Client: A tyrosine stands out on the sheet of my target, a DUF3224 domain-containing protein from Chloroflexota.

The target sequence is: MQALSVNFADVIVDRQSFLDGSRVFTIEAEDQPSLGWRLMFTFRWPVTSEDVDEGDLTLVVPDGGEIYGTLAGGTAAEITDELGESTAARFDLDFAVSGGDGPYERVSGRLRVTGTIAGEGAGTGGSLEGEGALMTVEMWLEEAPDLSRFRPTAAIPTGQPPPETDATARRHPESSEPEPHA

My starting minibinder, 73 residues long, is: MRLRVYISKNNDRYNVYIFKVENGVEKLWRFIYVPKGYSVEKYLRRYVKENDEVEIYDYANGEWVKTPYGKLR

Backbone model:
């Protein structure tokens, strides 16, 4: 098992709201300082819960290979200022490795994505600029090629893997109010 | 599984919404973001299997339009 941590910044964030008030976030980021890692992930944040679901992740390794994840659990919460206005969203997401591409086709393990997305109304609407947004991906990988040449030299040592989050404990709000049209 | 897939384009990037359909009710099951330069079909195949019953809709001109699977690139 290999364990490593990569920091990401310069986030591009997009958000889509559903009629039930839930939101889907899309995040793209590049590692900082750059060794060539790229991160793309999504999650759904129900209005009445800190529990998130329905997420997907692609981690691009500097060699161009890809590692995929599916959200196994996690939380998101608004950060509010002294007037009660939302100024940021924090998240702590646990992805189960669900495959890979190229050298990473047999990879398994876990990815933990933690970070903050800054911006006015960070749970409400519009695109957020990635300035000031920081994210860390901690990974624990089995059957991956040796990643030591891609390991950031300034990275904080990886902690223990998060406890495995049972997918059956995840709540799924009803989304019977579609846009899209059926 | 019976799936309905909705695909919208945003600045050469795609949002792909995969709904499970049970008893005429759609529930969001997976959401995939497909970045510029990546194949929607490649990413969709991670979740849609050969034996699934799938309908695909693209968003065009304010409407969802049924689209053949073979037009995904």
């Amino acid at each position: 098992m290999q364990a490593l941590s990569v920091n990401f910044a310069d986030v591009i964030v997009d958000r889509q709201s559903f009629l039930d008030g839930s939101r889907v976030f899309t995040i793209e980021a590049e590692d900082q300082p750059s060794l060539g890692w790229r991160l793309m992930f999504t999650f759904r944040w129900p209005v009445t819960s800190e529990d998130v679901d329905e997420g997907d992740l692609t981690l691009v390794v500097p060699d161009g290979g890809e590692i995929y994840g599916t959200l196994a659990g996690g939380t998101a919460a608004e950060i509010t200022d002294e007037l009660g206005e939302s100024t940021a969203a924090r998240f702590d997401l646990d992805f189960a490795v669900s495959g890979g591409d190229g050298p990473y086709e047999r990879v398994s393990g876990r990815l933990r994505v933690t970070g903050t997305i800054a911006g006015e109304g960070a749970g409400t609407g519009g695109s957020l600029e990635g300035e000031g947004a920081l994210m860390t991906v901690e990974m624990w990988l089995e059957e991956a090629p040796d990643l030591s040449r891609f390991r950031p030299t300034a990275a904080i040592p990886t902690g223990q893997p998060p406890p495995e989050t049972d997918a059956t404990a995840r709540r799924h709000p009803e989304s019977s109010e579609p846009e899209p049209h059926a | 599984m019976r799936l309905r897939v909705y695909i919208s384009k945003n600045n050469d990037r795609y949002n792909v919404y995969i709904f499970k359909v049970e008893n005429g009710v759609e529930k969001l099951w997976r959401f995939i973001y497909v970045p510029k330069g990546y194949s929607v079909e490649k990413y969709l195949r991670r979740y849609v299997k050969e034996n699934d019953e799938v309908e695909i809709y693209d968003y065009a001109n304010g409407e969802w339009v049924k689209t053949p699977y073979g037009k995904l690139r």

Consultant: That is target Tyr68. Every structure and outcome here comes from prediction, so treat each as a plausible guess rather than a measurement.

Client: Binder Tyr38 sits in a loop, with no contacts to go on, since the starting design has no reliable placement on the target. Good or bad for binding: Tyr38Arg?

Consultant: Good, by prediction, and this variant becomes the running best. Arg38 forms a salt bridge with target Glu66. Pairing those opposite charges probably helps the binder settle in one position.

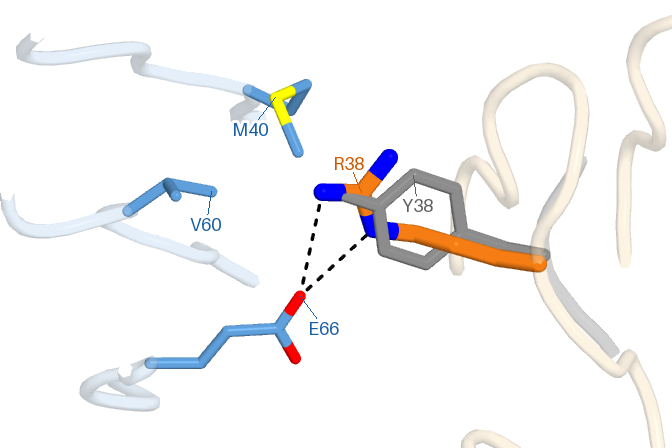
Tyr38Arg near target Met40, Val60 and Glu66, with the old side chain gray, the new one orange and target residues blue. The close-ups each come from a single predicted structure, whose polar contacts are dashed; only those that persist from model to model count as bonds in the text.

Client: Binder Ile32, in the third strand, rests against target Asp56. So if I introduce Ile32Tyr, does binding go down?

Consultant: Yes, predicted binding drops sharply. The binder no longer has a dependable position, which suggests that a long aromatic side chain fits poorly where the compact isoleucine sits.

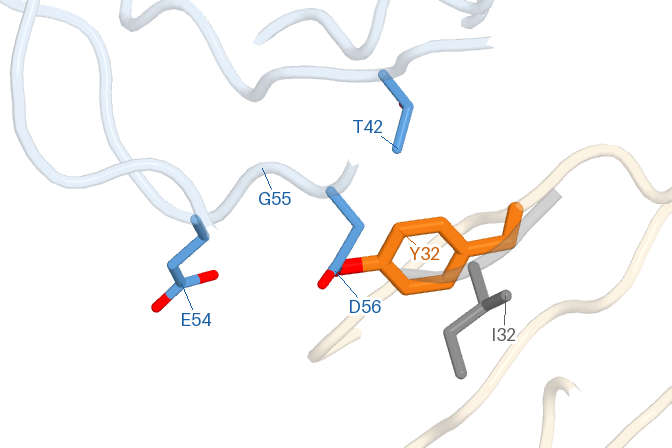
Ile32Tyr with target Thr42, Glu54, Gly55 and Asp56.

Client: At that same contact with Asp56, does Ile32Phe bring about stronger binding than that of the running best?

Consultant: No, modelled binding weakens, though less than with tyrosine. The placement is again uncertain. Phenylalanine lacks the hydroxyl, so the ring itself is probably part of the trouble.

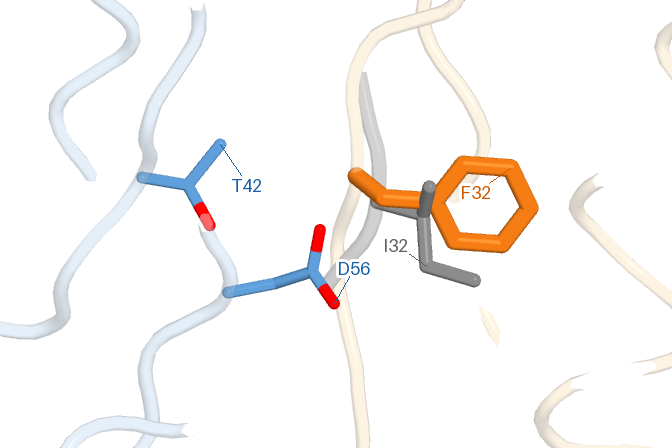
Ile32Phe beside target Thr42 and Asp56.

Client: Tyr47, on the binder's helix, lies against target Asp56 and Thr70 and hydrogen-bonds to both. Good or bad for binding: Tyr47Ile?

Consultant: Very bad, as computed, and no clear arrangement emerges. Isoleucine has neither the hydroxyl nor the reach of tyrosine, so it presumably leaves those polar residues without their partner.

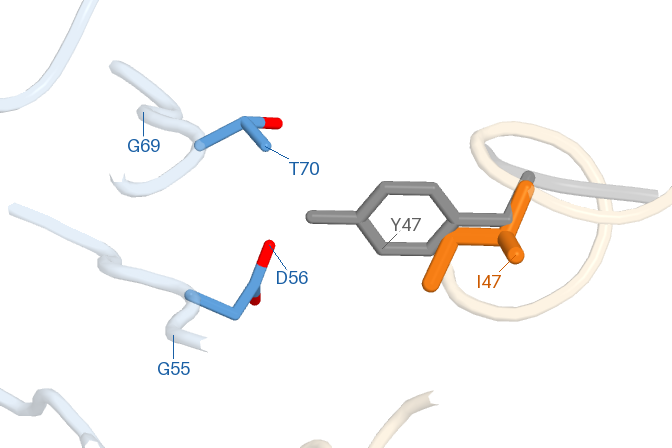
Tyr47Ile with target Gly55, Asp56, Gly69 and Thr70.

Client: Binder Tyr33, in the third strand, touches target Thr26, Glu28 and Met40, with a hydrogen bond to Glu28. If I introduce Tyr33Thr, does binding go down?

Consultant: Yes, it is expected to drop. The binder's position becomes doubtful. Threonine suits strands, but may be too short to cover the nonpolar side chain of Met40.

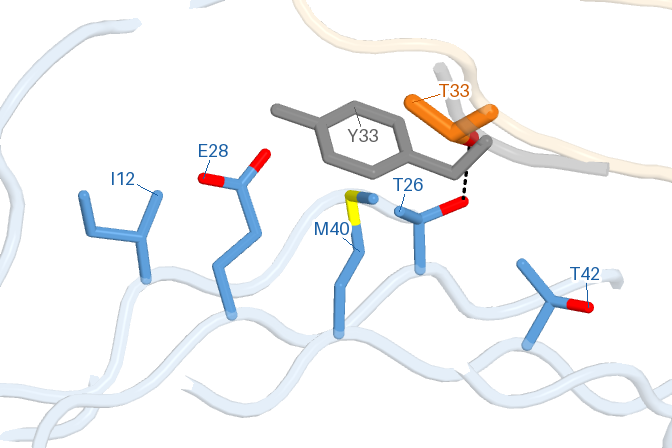
Tyr33Thr among target Thr26, Glu28 and Met40.

Client: On the same strand, binder Arg30 makes a salt bridge with target Glu54 and contacts Thr70. Does Arg30Glu give stronger binding than the running best?

Consultant: No, predicted binding weakens greatly, with no trustworthy complex. The likely cause is repulsion, since the mutation puts a negative charge near target Glu54 and Asp56.

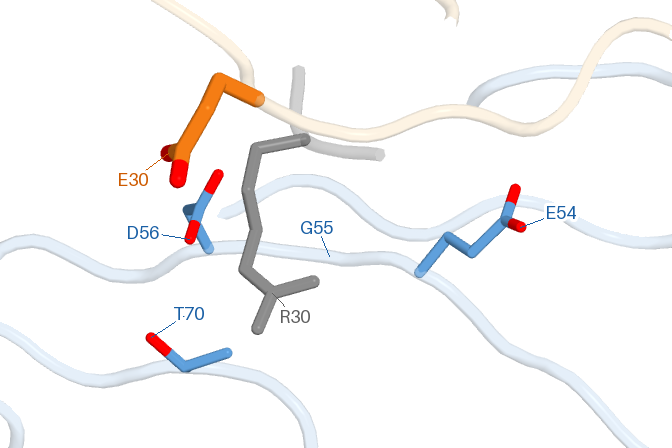
Arg30Glu near target Glu54, Asp56 and Thr70.

Client: In the binder's second strand, Tyr17 hydrogen-bonds to target Gln16 and touches Phe18 and Pro180. Binder Phe19 also touches Pro180, and Ile32 meets target Asp56. Good or bad: Tyr17Lys, Phe19Met and Ile32Lys together?

Consultant: Very bad in the prediction, which cannot place the binder reliably. Losing two rings and a branched side chain may remove too much packing, though no single mutation can be blamed. Added positive charge is apparently not enough, even near acidic residues.

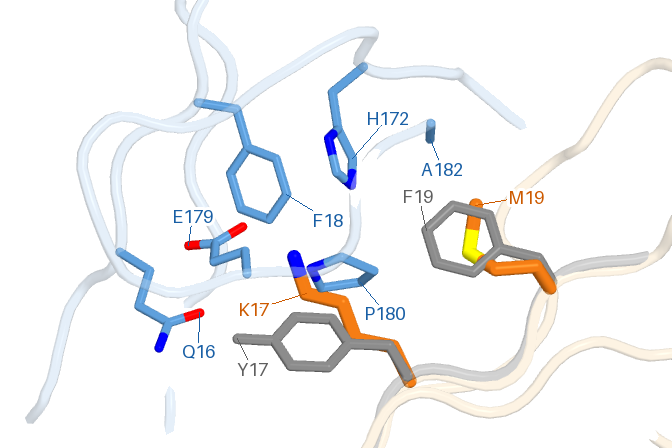
Tyr17Lys and Phe19Met laid onto the earlier design's pose, with target Gln16, Phe18 and Pro180.

Client: Lys42, on the binder's helix, forms salt bridges with target Glu66 and Asp101. So if I introduce Lys42Glu, does binding go down?

Consultant: Yes, computed binding drops, and the arrangement becomes uncertain. Glutamate would face two carboxylates, probably turning attraction into repulsion.

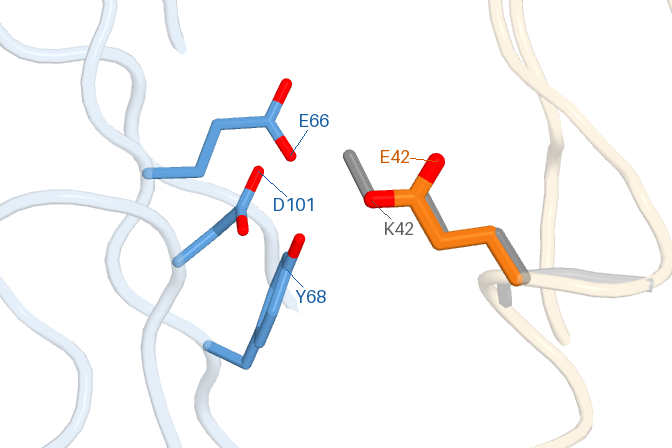
Lys42Glu laid onto the earlier design's pose, with target Glu66, Tyr68 and Asp101.

Client: Binder Tyr6, in the first strand, leans on Pro180 near the end of the target chain. Does Tyr6Lys bring about stronger binding?

Consultant: No; predicted binding roughly matches the running best, which stays as it is. Lys6 finds no lasting partner, and binder Tyr17, Phe19 and Trp64 also let go of Pro180. Binder Arg38 comes close to the target's own Arg38, a like charge. Since the outcome hardly changes, the Pro180 contacts seem dispensable.

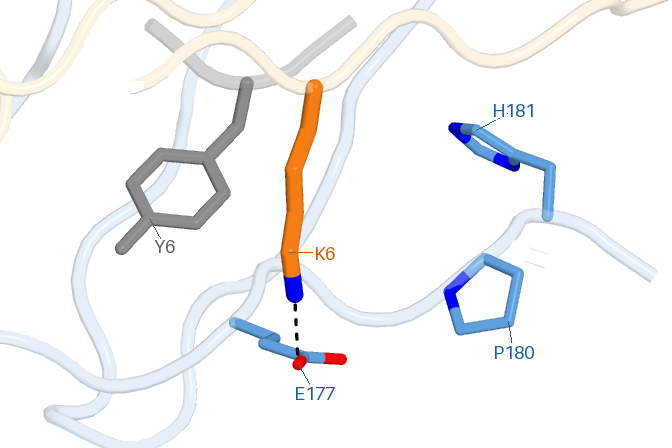
Tyr6Lys with target Glu177, Pro180 and His181.

Client: Binder Leu28, in the third strand, only grazes target Arg44 and Glu54. Good or bad for binding: Leu28Asn?

Consultant: Neither good nor bad, as modelled, so leucine stays. Asn28 settles against Glu54, and binder Tyr17 and Tyr43 gain hydrogen bonds to target Glu179 and Thr58, respectively. Meanwhile binder Arg30 loses its salt bridge to Glu54. The gains may offset that loss, or the bridge may be worth little alone.

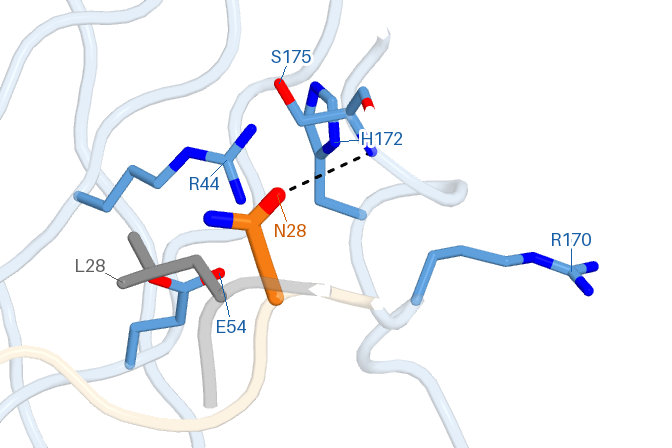
Leu28Asn beside target Arg44 and Glu54.

Client: Binder Phe31, in the third strand, contacts target Val24 and Thr42, and its backbone hydrogen-bonds to Thr42. Arg46, on the binder's helix, pairs with target Asp56, lies against Tyr68, and hydrogen-bonds to Ser98 and the Gly69 backbone. Binder Tyr17 still meets target Gln16, Phe18 and Pro180. If I introduce Tyr17Phe, Phe31Glu and Arg46Gln, does binding go down?

Consultant: Yes, it is predicted to drop steeply, leaving no settled placement. The variant removes a hydroxyl, adds an acid near target Glu54 and takes away the charge facing Asp56. Any of these could contribute.

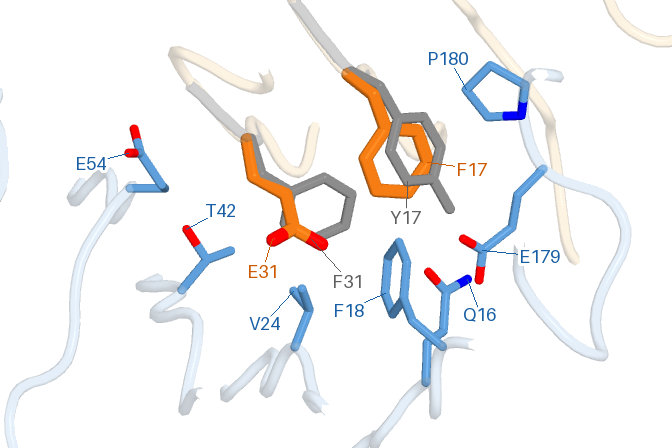
Phe31Glu and Tyr17Phe laid onto the earlier design's pose, with target Gln16, Phe18, Val24, Thr42 and Glu54.

Client: Take binder Arg46 alone, with its links to target Asp56, Tyr68, Gly69 and Ser98. Does Arg46Asn bring about stronger binding than that of the running best?

Consultant: No, modelled binding weakens greatly, and the binder's position is unresolved. This time the loss belongs to one position. Asparagine is short and neutral, and probably cannot replace a side chain that spans the tyrosine ring while supplying both charge and hydrogen bonds.

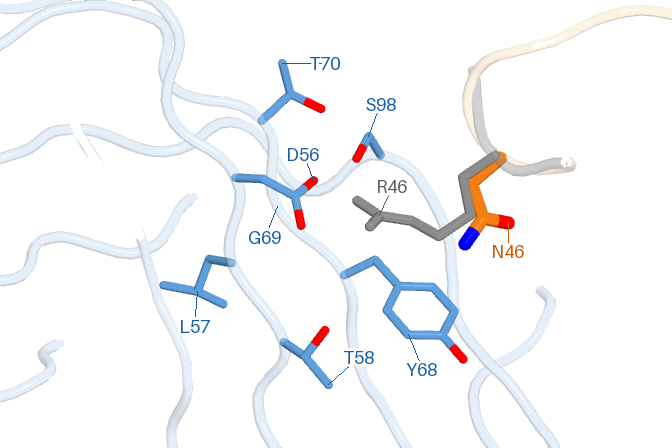
Arg46Asn laid onto the earlier design's pose, with target Asp56, Tyr68, Gly69 and Ser98.

Client: In the binder's second strand, Arg13 touches target Ile12 and forms a salt bridge with Glu28, while Asn15 just brushes target Gln16. Binder Phe31 sits on target Val24 and Thr42. Good or bad: Arg13Ile, Asn15Ser and Phe31His?

Consultant: Bad, by prediction, with no dependable complex to inspect. Losing the bridge to Glu28 is a plausible cause, as is putting a polar ring beside Val24, but their effects cannot be separated.

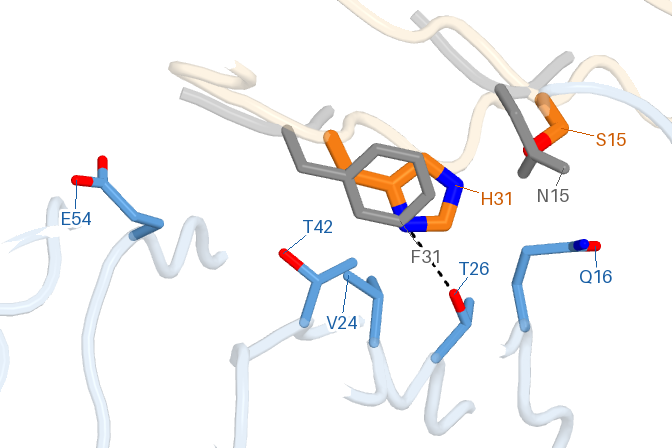
Phe31His and Asn15Ser with target Gln16, Val24, Thr26 and Thr42.

Client: Binder Asn10, in the first strand, and Asn51, in a loop, have no regular target partners. Binder Tyr33 contacts target Thr26, Glu28 and Met40. So if I introduce Asn10Lys, Tyr33Leu and Asn51Asp, does binding go down?

Consultant: No, predicted binding goes up, and all three join Arg38 in the running best. Lys10 forms a salt bridge with target Asp14, Leu33 keeps the Met40 contact without the hydrogen bond to Glu28, and Asp51 remains unpartnered. The binder shifts: its Asn11 meets target Ile12, its Phe19 meets target Phe18, and its Tyr6, Tyr17 and Phe19 leave Pro180.

The new charge pair may help, and leucine may cover Met40 better than threonine could, but the credit belongs to the set.

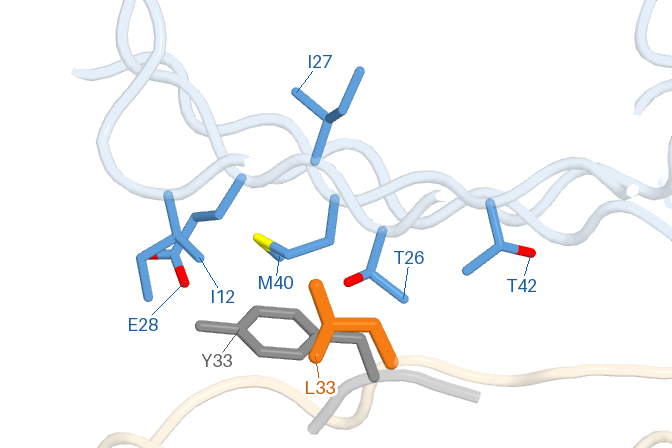
Tyr33Leu among target Thr26, Ile27, Glu28 and Met40.

Client: Binder Phe31 now rests on target Val24, Thr26 and Thr42, keeping its backbone hydrogen bond to Thr42. Does Phe31Ala bring about stronger binding?

Consultant: Yes, stronger binding is predicted, and the mutation is carried forward. Ala31 retains the Thr42 contacts and adds a backbone-to-backbone hydrogen bond with target Glu54. Binder Tyr17 now reaches Val24, while binder Leu28 leaves target Phe18. The small side chain probably lets the backbones approach, with Tyr17 taking over some of the lost packing.

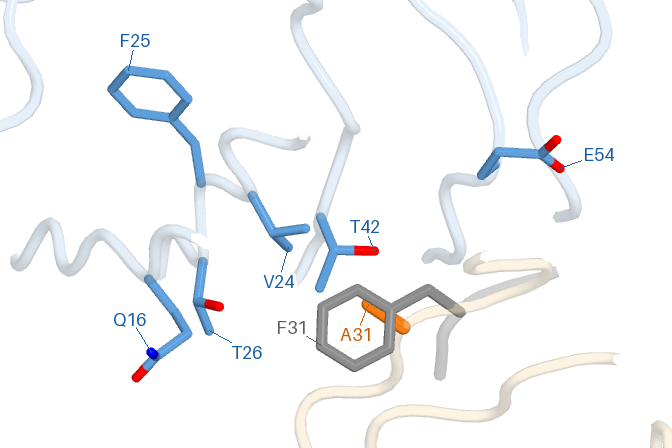
Phe31Ala with target Val24, Thr26, Thr42 and Glu54.

Client: Binder Thr67 lies in a loop and makes no consistent contact with the target. Good or bad for binding: Thr67Val?

Consultant: Good, as computed, so it enters the running best. Val67 has no consistent target partner either, and the contacts do not explain the gain.

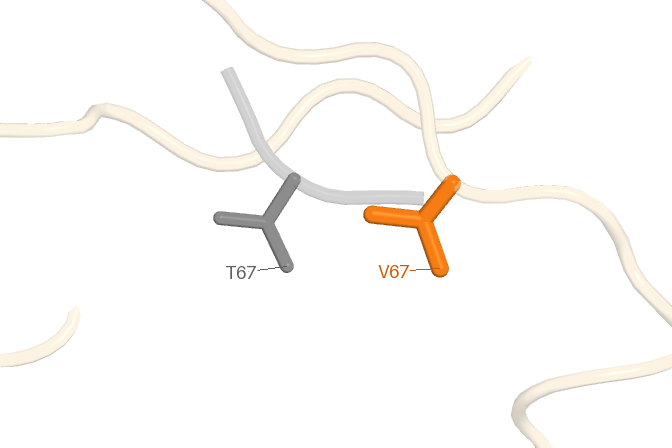
Thr67Val, with the old binder laid onto the new pose and no target residue close enough to draw.

Client: Binder Trp29, in the third strand, skims target Glu54. Binder Ser39, in a loop, and Tyr57, in the fourth strand, have no stable target contacts. If I introduce Trp29Val, Ser39Pro and Tyr57Phe, does binding go down?

Consultant: No, predicted binding holds about steady, and these mutations are not kept. Val29 still only skims Glu54, and the other two remain unengaged. The binder shifts so that its Arg30 hydrogen-bonds to the backbone of target Gly55, its Pro35 meets Thr58 and its Lys42 presses against Asp101. Extra contacts evidently need not make a better design.

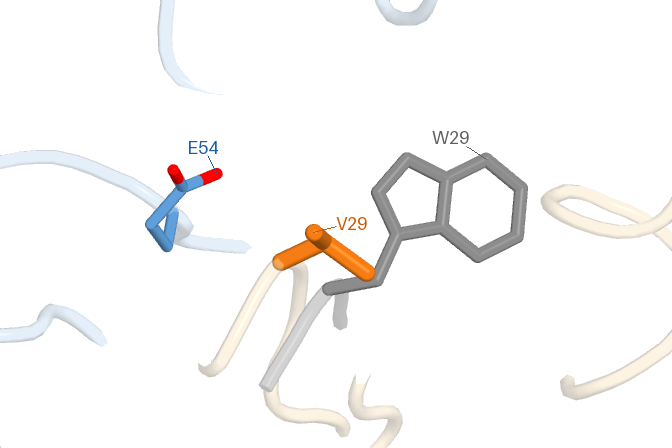
Trp29Val beside target Glu54.

Client: Which design comes out best overall?

Consultant: The one carrying Asn10Lys, Phe31Ala, Tyr33Leu, Tyr38Arg, Asn51Asp and Thr67Val. It is predicted to bind far better than the start, with a confidently modelled interface.

Its sequence is: MRLRVYISKKNDRYNVYIFKVENGVEKLWRAILVPKGRSVEKYLRRYVKEDDEVEIYDYANGEWVKVPYGKLR

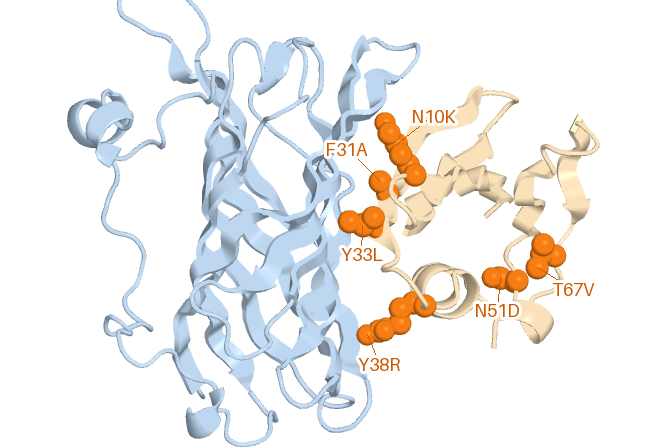
The whole final complex, with the target pale blue, the binder pale orange and side chains that differ from the start as orange spheres.

Client: What does this target want from a binder?

Consultant: The predictions favor positive side chains positioned to meet the acids on its sheet. Around target Tyr68, binder Arg38 pairs with Glu66, Lys42 with Glu66 and Asp101, and Arg46 with Asp56. Binder Tyr47 adds a ring and hydrogen bonds to target Asp56 and Thr70. Single mutations support each of those choices, as well as arginine over glutamate at position 30. Binder Lys10 and Arg13 extend the pattern to target Asp14 and Glu28, though their evidence comes from combined mutations. Binder Tyr43 lies against Tyr68, but no variant tests it.

Along the binder's third strand, the predictions favor carefully sized nonpolar residues: alanine at 31, where the backbone does the hydrogen bonding, isoleucine at 32, and leucine at 33 against target Met40. Beside them, binder Tyr17 and Phe19 cover target Phe18. Binder positions 6, 28, 29, 39 and 57 tolerate the mutations tried, and contacts with target Pro180 appear to add little.

The predictions argue against acids at binder positions 30 and 42, aromatic rings at 32, threonine at 33, and shorter side chains that give up the polar contacts of Arg46 or Tyr47.